A binder for this site on a thermonuclease family protein from Sphingomonas had to cover a patch of aromatic and aliphatic side chains, much of it on strands, while accommodating the charged groups around it. The starting design, a 66-residue minibinder, approached mainly with its first and third helices. All structures were computed, as was every verdict on whether a replacement strengthened, weakened or maintained binding; nothing was measured.

Target sequence: MTRRWYLLLLGAAVLGFGIYAYETAKPWVHPIKQADAVRLAALENKAAPQLVPAAEEPTPTQEWFGDAQAVDGDTLAFDGHEVHLWAVDAPELDQTCERAGKPWRCGDFAKAELEKLIGGRTVACRGEGPEQNAEHPTVLCFVRTARCAQDEACQTSLGSLNLAMVKRGAAMDIEGHFGEIEDDAQQARAGLWASSFKPPWEWRGVEAGH

Starting binder: MKRKENGLTDEELYKKAFDLYGEYKNGKSKEEVLGELREVLEDYEDKEEDLKSFADFISNVKKDEN

Computed backbone of the complex, before any changes:
């Protein structure tokens, strides 16, 4: 089982990223998947007895249904309203990677994979995770694709876009929700895993270096 | 079991998929939610592919349970 790359990136991301992002506190900073320390603290605070009645009506879960456009590998737009795929992080649209020693526009690759999965079909998304009511909602999305003869690219029937992007190596799992599928994508050298690349959250941090 | 003259619309199918995932997060087993989906899809022409795809999702998503 070749999990060394996964463990190195995940370990480095958890330790260094958690400390670094937590200390800098930038607005884009909430990599939706902050280090466990920040999320655990928030969950513990919400779970603590608050002595207030729990009679408040919950905010209805947001839903999106219709024609969606891929903005990048983890962002969809429904009539200009942008949502982000929950629990995954795709290369930024301007991100480059390295494949066989040559520059590779992996952000364009990730966007194109999402476009293929959508295939011009109706997409349905529902808010998911603790960021589902944030300014940029995180969502779980499904799409029904037409069955294509023997082509893996056409196999998602009632498939999760979130899962499919990880399975194709077009996005990284960032909270462990799709960790086993990410391991499979790594072993298959799917997409990004056939290249050398910075995790998308590190790529975003490099931009702030000036 | 009665046959429906109409299958689910895509929108109805999506809402059912989301609801079943919610039930799974709230403690229903994978087998229970897949059984419910199979019943919903009884008259749906390509139900086995939809079941397979949803089962793949349920089998691979780690729900919140830490």
């Amino acid at each position: 089982m070749t999990r060394r790359w996964y463990l190195l990136l995940l370990g480095a991301a958890v330790l260094g990223f958690g400390i670094y992002a937590y200390e800098t506190a930038k607005p884009w900073v909430h990599p939706i998947k902050q280090a466990d320390a920040v999320r655990l603290a928030a969950l513990e605070n919400k779970a603590a007895p608050q002595l207030v009645p729990a009679a408040e009506e919950p905010t209805p879960t947001q839903e999106w249904f219709g024609d969606a456009q891929a903005v990048d590998g983890d962002t969809l737009a429904f009539d200009g309203h942008e949502v982000h795929l929950w629990a995954v992080d795709a290369p930024e649209l301007d991100q480059t990677c390295e494949r066989a020693g040559k520059p590779w526009r992996c952000g364009d690759f990730a966007k194109a994979e999402l476009e293929k999965l959508i295939g011009g079909r109706t997409v349905a998304c529902r808010g998911e995770g603790p960021e589902q009511n944030a300014e940029h909602p995180t969502v779980l999305c499904f799409v029904r694709t037409a069955r294509c003869a023997q082509d893996e690219a056409c196999q998602t029937s009632l498939g999760s876009l979130n899962l499919a992007m990880v399975k194709r190596g077009a996005a990284m799992d960032i909270e462990g929700h799709f960790g086993e599928i990410e391991d499979d994508a790594q072993q298959a050298r799917a997409g990004l895993w056939a290249s050398s690349f910075k995790p998308p959250w590190e790529w975003r941090g490099v931009e702030a270096g000036h | 079991m009665k046959r429906k003259e109409n299958g689910l619309t895509d929108e109805e199918l999506y809402k059912k998929a989301f609801d079943l995932y919610g039930e799974y997060k709230n403690g229903k087993s994978k087998e229970e939610v897949l059984g419910e989906l199979r019943e919903v899809l009884e008259d749906y022409e390509d139900k086995e592919e939809d079941l397979k795809s949803f089962a793949d999702f349920i089998s691979n998503v780690k729900k919140d349970e830490n």

Each design made one replacement in the incumbent, the best design up to that point, and was compared with it.

The first design put glutamate in place of Leu13, which lay in the binder's first helix against the target's Arg144 and Leu158. It ranked lower. Glu13 formed a salt bridge with Arg144 but no longer touched Leu158, suggesting that the ion pair did not repay the loss of nonpolar contact.

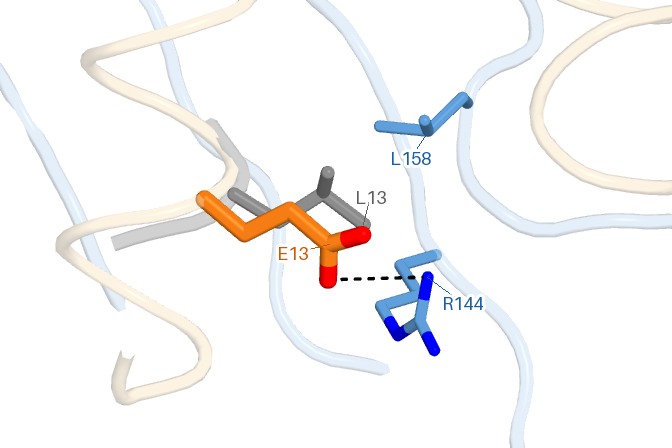
Glutamate in place of binder Leu13 near target Arg144 and Leu158, with the old side chain gray, the new one orange and target residues blue. Throughout, dashed lines are the polar contacts of just the one model drawn; the text counts only contacts that most of the models share.

Phenylalanine in place of Lys15, on the same helix, removed a salt bridge partner of the target's Glu63. The ranking was essentially unchanged, so the incumbent stayed. The ring rested against Glu63 and neighboring Phe65, perhaps exchanging one modest interaction for another of similar worth.

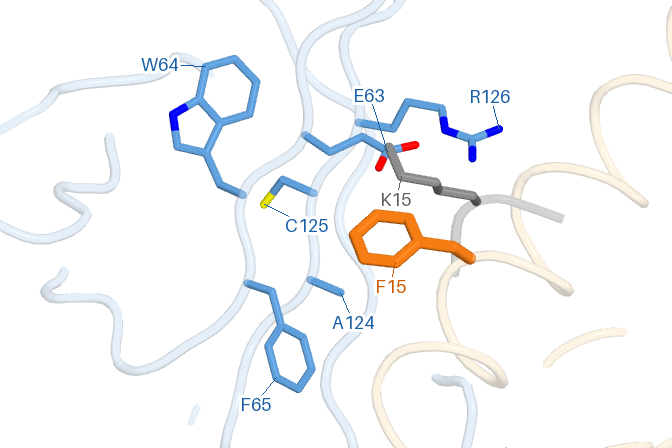
Phenylalanine in place of binder Lys15, with target Glu63, Phe65 and Arg126.

In the binder's third helix, Phe57 reached the target's Leu140, Phe142, Ser160, Leu163 and Phe178. Isoleucine in its place was computed to be strongly unfavorable. The smaller, branched side chain fell short of Leu140 and Phe178, and binder Lys62 lost its backbone-to-backbone hydrogen bond with target His177. Hydrophobicity alone apparently could not substitute for the ring's reach.

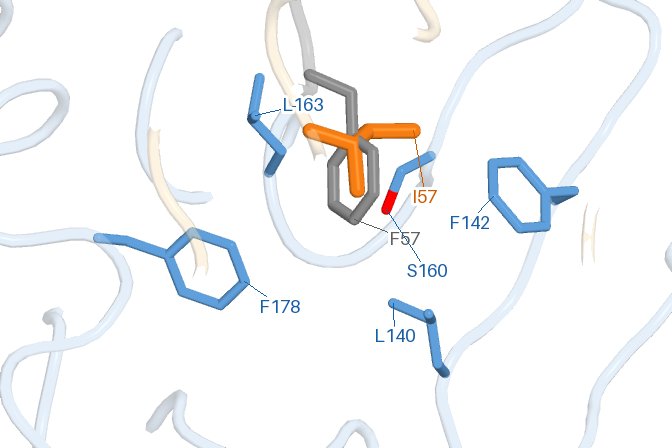
Isoleucine in place of binder Phe57, among target Leu140, Phe142, Leu163 and Phe178.

One turn earlier, methionine was tried in place of Ser53, which sat against the target's Ser157 and Leu158. This design ranked below the incumbent. Met53 kept Ser157 and reached Gly159 but gave up Leu158, as though a longer side chain could not settle where serine had fitted.

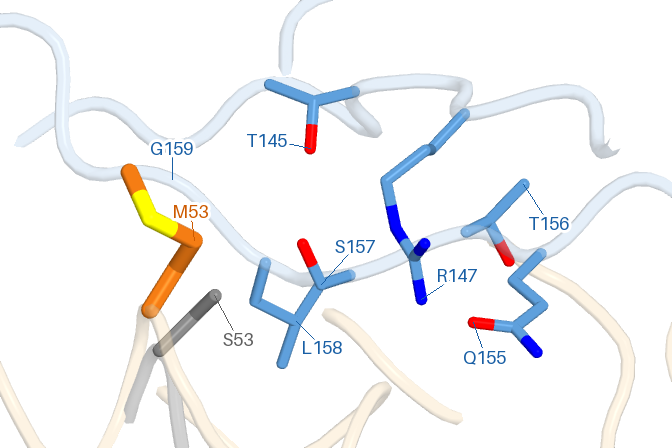
Methionine in place of binder Ser53, beside target Ser157, Leu158 and Gly159.

Glutamate in place of Asp50 lengthened a third-helix acid that paired with the target's Arg144 and touched Leu158. The replacement was computed to be neutral and was not kept. Glu50 left the arginine, lay against target Thr156 and Ser157, and hydrogen-bonded to the backbone of Ser157 and Leu158. These contacts may have offset the missing salt bridge.

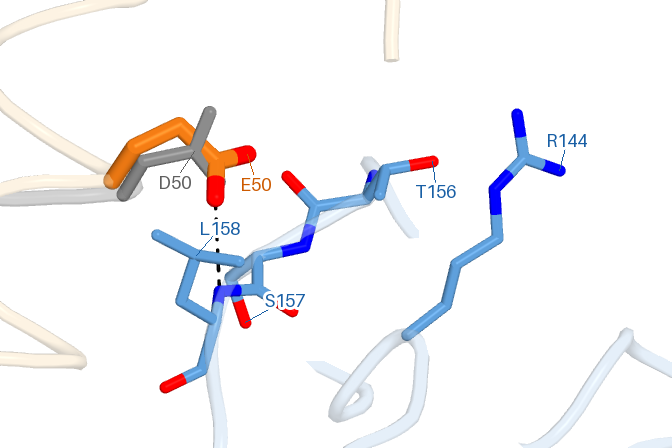
Glutamate in place of binder Asp50, with target Arg144, Thr156, Ser157 and Leu158.

Tyr14, in the binder's first helix, touched the target's Phe65, Ala124, Phe142, Val143, Arg144 and Leu158, and hydrogen-bonded to the backbone of Thr122 and Arg144. With valine in its place, the design ranked about level with the incumbent, which was retained. Val14 touched only Ala124. The contacts did not explain why so large a loss was tolerated.

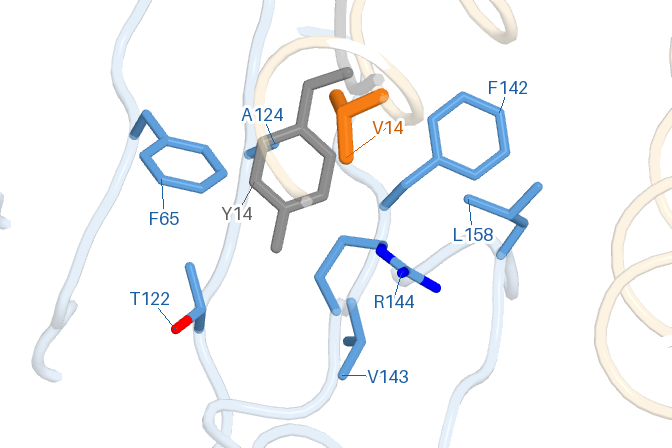
Valine in place of binder Tyr14, with target Phe65, Ala124, Phe142 and Arg144.

Another design put phenylalanine in place of Ser53, the small residue beside the target's Ser157 and Leu158. The computed effect was unfavorable. The ring met target Thr145, Leu158 and Gly159 but left Ser157. Taken with the methionine result, this suggested that the position suited a small or polar side chain better than hydrophobic bulk.

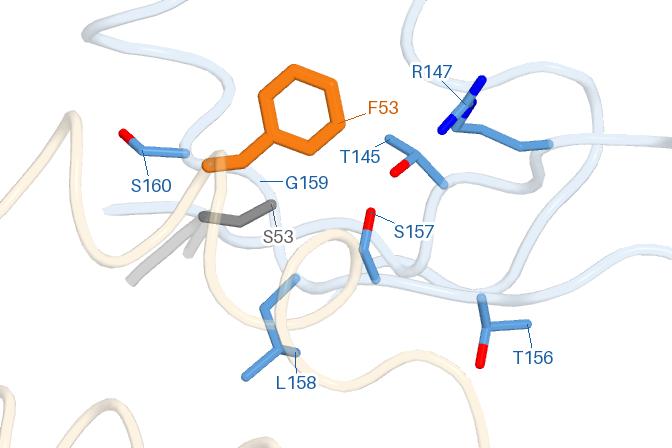
Phenylalanine in place of binder Ser53, near target Thr145, Ser157, Leu158 and Gly159.

Lysine in place of Glu11 reversed the charge of a first-helix residue lying against the target's Phe65. The design ranked higher and became the incumbent, so Lys11 was carried forward. The lysine also lay against Phe65 and made no salt bridge, leaving the gain without a clear explanation in the contacts. A positive charge may have better suited the aromatic ring and the nearby acidic Glu63 of the target.

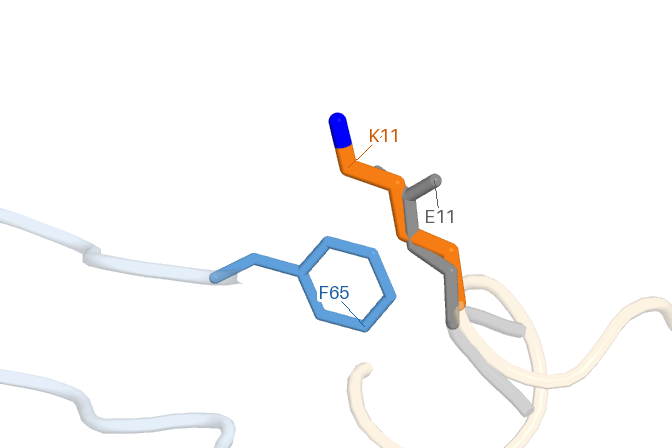
Lysine in place of binder Glu11, next to target Phe65.

At the end of the third helix, Asn60 touched the target's Ile181. Isoleucine in its place was computed to be unfavorable. Ile60 kept that contact and added target Leu163, while the salt bridge from binder Asp56 to target Lys167 disappeared. Fitting a branched side chain here may have disturbed the helix end, although the cause was uncertain.

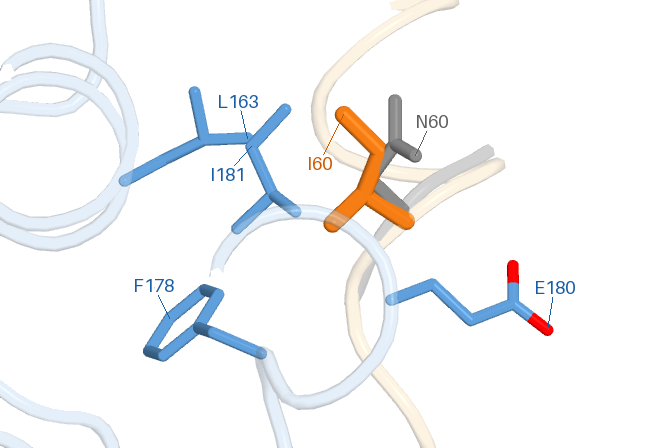
Isoleucine in place of binder Asn60, with target Leu163 and Ile181.

Glutamate was then tried in place of Met1, which extended from the binder's opening loop to the target's Arg144 and Thr156. The ranking held about steady, and methionine stayed. Glu1 found no stable partner on the target, suggesting that the methionine's contacts had contributed little.

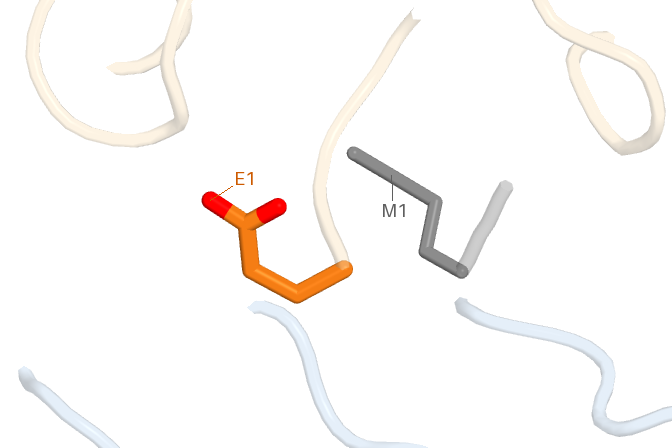
Glutamate in place of binder Met1, with the old binder overlaid on the new pose and no target residue near enough to draw.

Just past the third helix, binder Val61 nestled against the target's Trp86 and Phe178. Aspartate in its place sent the design far down the ranking. Asp61 hydrogen-bonded to target His177 but touched neither aromatic residue. A carboxylate is costly to strip of water, and it probably made a poor substitute for valine on this nonpolar surface.

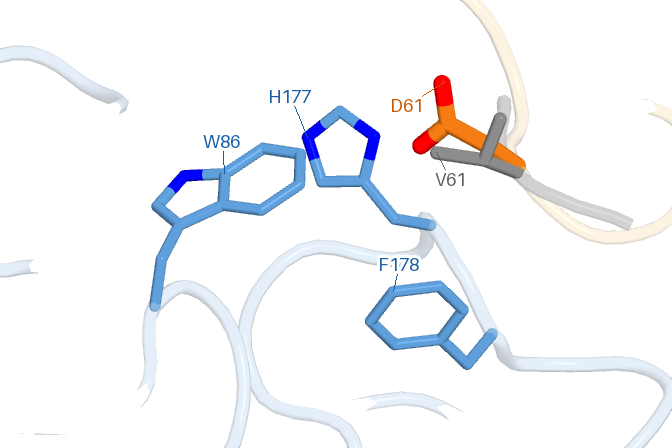
Aspartate in place of binder Val61, with target Trp86, His177 and Phe178 and the old binder overlaid on the new pose.

Alanine in place of Val61 shortened the side chain that met the target's Trp86 and Phe178, without adding charge. This too was computed to be strongly unfavorable. Ala61 reached Phe178 but not Trp86. Both replacements had lost the tryptophan, so the position seemed to need enough nonpolar volume to span the two aromatic residues.

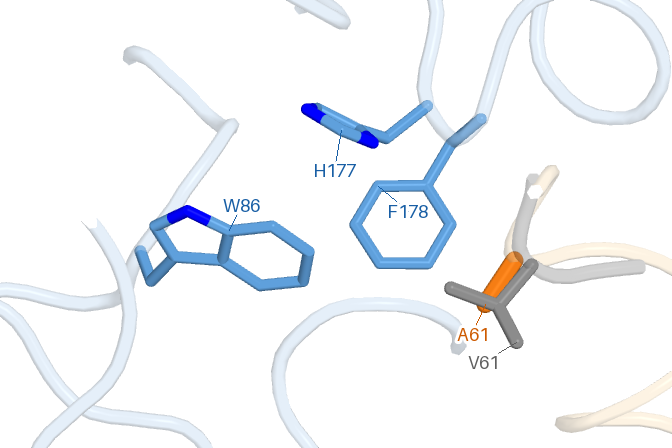
Alanine in place of binder Val61, with target Trp86, His177 and Phe178.

Next came valine in place of Phe57, the ring among the target's Leu140, Phe142, Ser160, Leu163 and Phe178. The design ranked far lower than the incumbent. Val57 retained only Phe142 and Ser160, and binder Lys62 again lost its backbone pairing with target His177. As with isoleucine, an underfilled hydrophobic patch may have unsettled the binder's following loop as well.

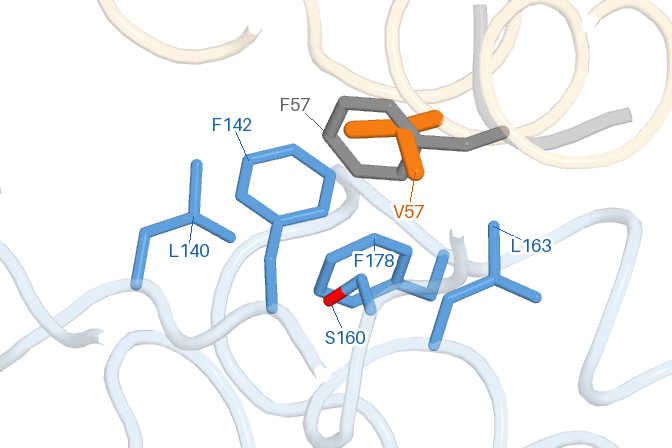
Valine in place of binder Phe57, among target Leu140, Phe142, Leu163 and Phe178.

Glycine in place of Lys63 removed a side chain from that loop where it only grazed the target's His177. The computed effect was neutral, and the incumbent stood. Gly63 was just as marginally in contact with the histidine, consistent with a position that supplied little to the interface.

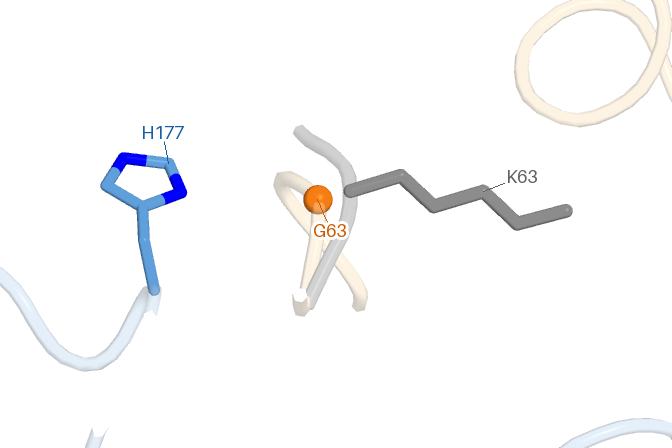
Glycine in place of binder Lys63, near target His177, with the old binder overlaid on the new pose.

Its neighbor Lys62 lay against the target's His177 and Glu180 and used its backbone to hydrogen-bond with the histidine. Arginine in its place ranked about the same and was not adopted. Arg62 exchanged the Glu180 contact for one with target Gly176 while keeping the hydrogen bonds. Those backbone interactions plausibly mattered more than which basic side chain was present.

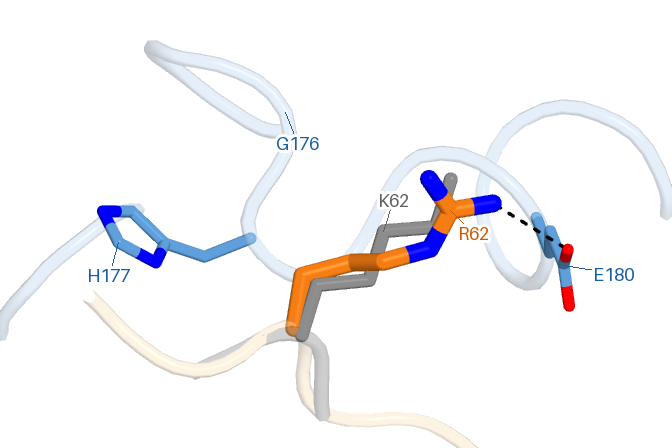
Arginine in place of binder Lys62, with target Gly176, His177 and Glu180.

Tryptophan in place of Met1 put a large ring where the binder's terminus had touched the target's Arg144 and Thr156. The design ranked neither clearly higher nor lower, leaving the incumbent in place. Like glutamate, tryptophan made no lasting target contact, which pointed to a loosely held terminus.

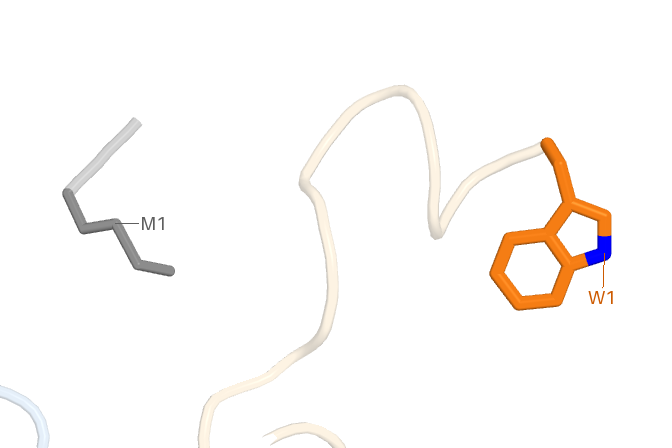
Tryptophan in place of binder Met1, with the old binder overlaid on the new pose and no target residue within drawing range.

Phenylalanine in place of Asp50 removed the acid that, in the incumbent, paired with the target's Arg144, touched Leu158 and hydrogen-bonded to that leucine's backbone. The replacement was computed to be favorable and was kept. Phe50 lay against Arg144 and Leu158, and its backbone hydrogen-bonded to that of target Thr156. Binder Glu49 gained a hydrogen bond to target Ser157, and binder Ser53 gained one to the Leu158 backbone. Since glutamate had also given up the salt bridge without penalty, that pairing appeared dispensable. The ring probably did better by covering the leucine and the arginine together.

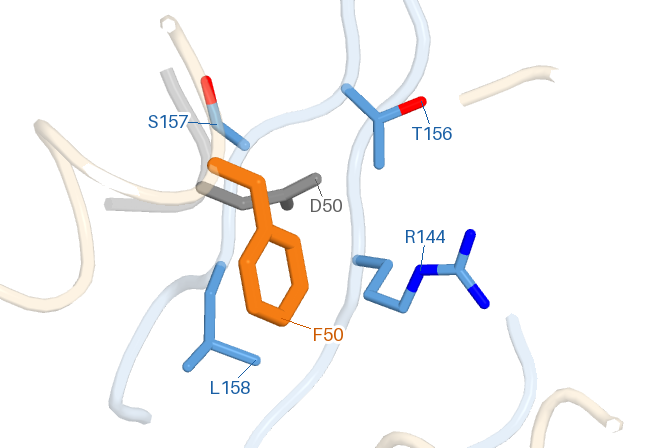
Phenylalanine in place of binder Asp50, with target Arg144, Thr156, Ser157 and Leu158.

The best design overall carried lysine in place of Glu11 and phenylalanine in place of Asp50. It ranked higher than the starting design, and its interface was predicted with confidence.

Final binder: MKRKENGLTDKELYKKAFDLYGEYKNGKSKEEVLGELREVLEDYEDKEEFLKSFADFISNVKKDEN

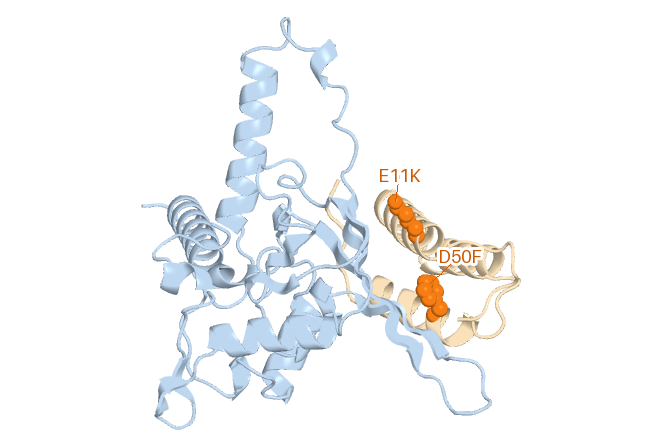
The whole final complex, with the target pale blue, the binder pale orange and the side chains that differed from the start as orange spheres.

The predictions favored a binder that filled the target's hydrophobic surface with side chains of the right size. The clearest preferences were for a large aromatic residue at binder position 57, over target Leu140 and Phe142, and a nonpolar residue with valine's reach at 61, against target Trp86 and Phe178. Around target Arg144 and Leu158, they favored leucine at 13 and phenylalanine at 50 over acids. They also preferred lysine to glutamate at 11, small polar serine at 53, and asparagine to isoleucine at 60.

The modelled interface also included binder Phe18 against target Ala124, Leu140 and Phe142, which was never varied, and backbone hydrogen bonds from binder position 62 to target His177. Positions 1, 14, 15, 62 and 63 tolerated the replacements tried, despite the extensive contacts of Tyr14. The changes to avoid, by these predictions, were shrinking 57 or 61, placing an acid at 13 or 61, and adding hydrophobic bulk at 53 or 60.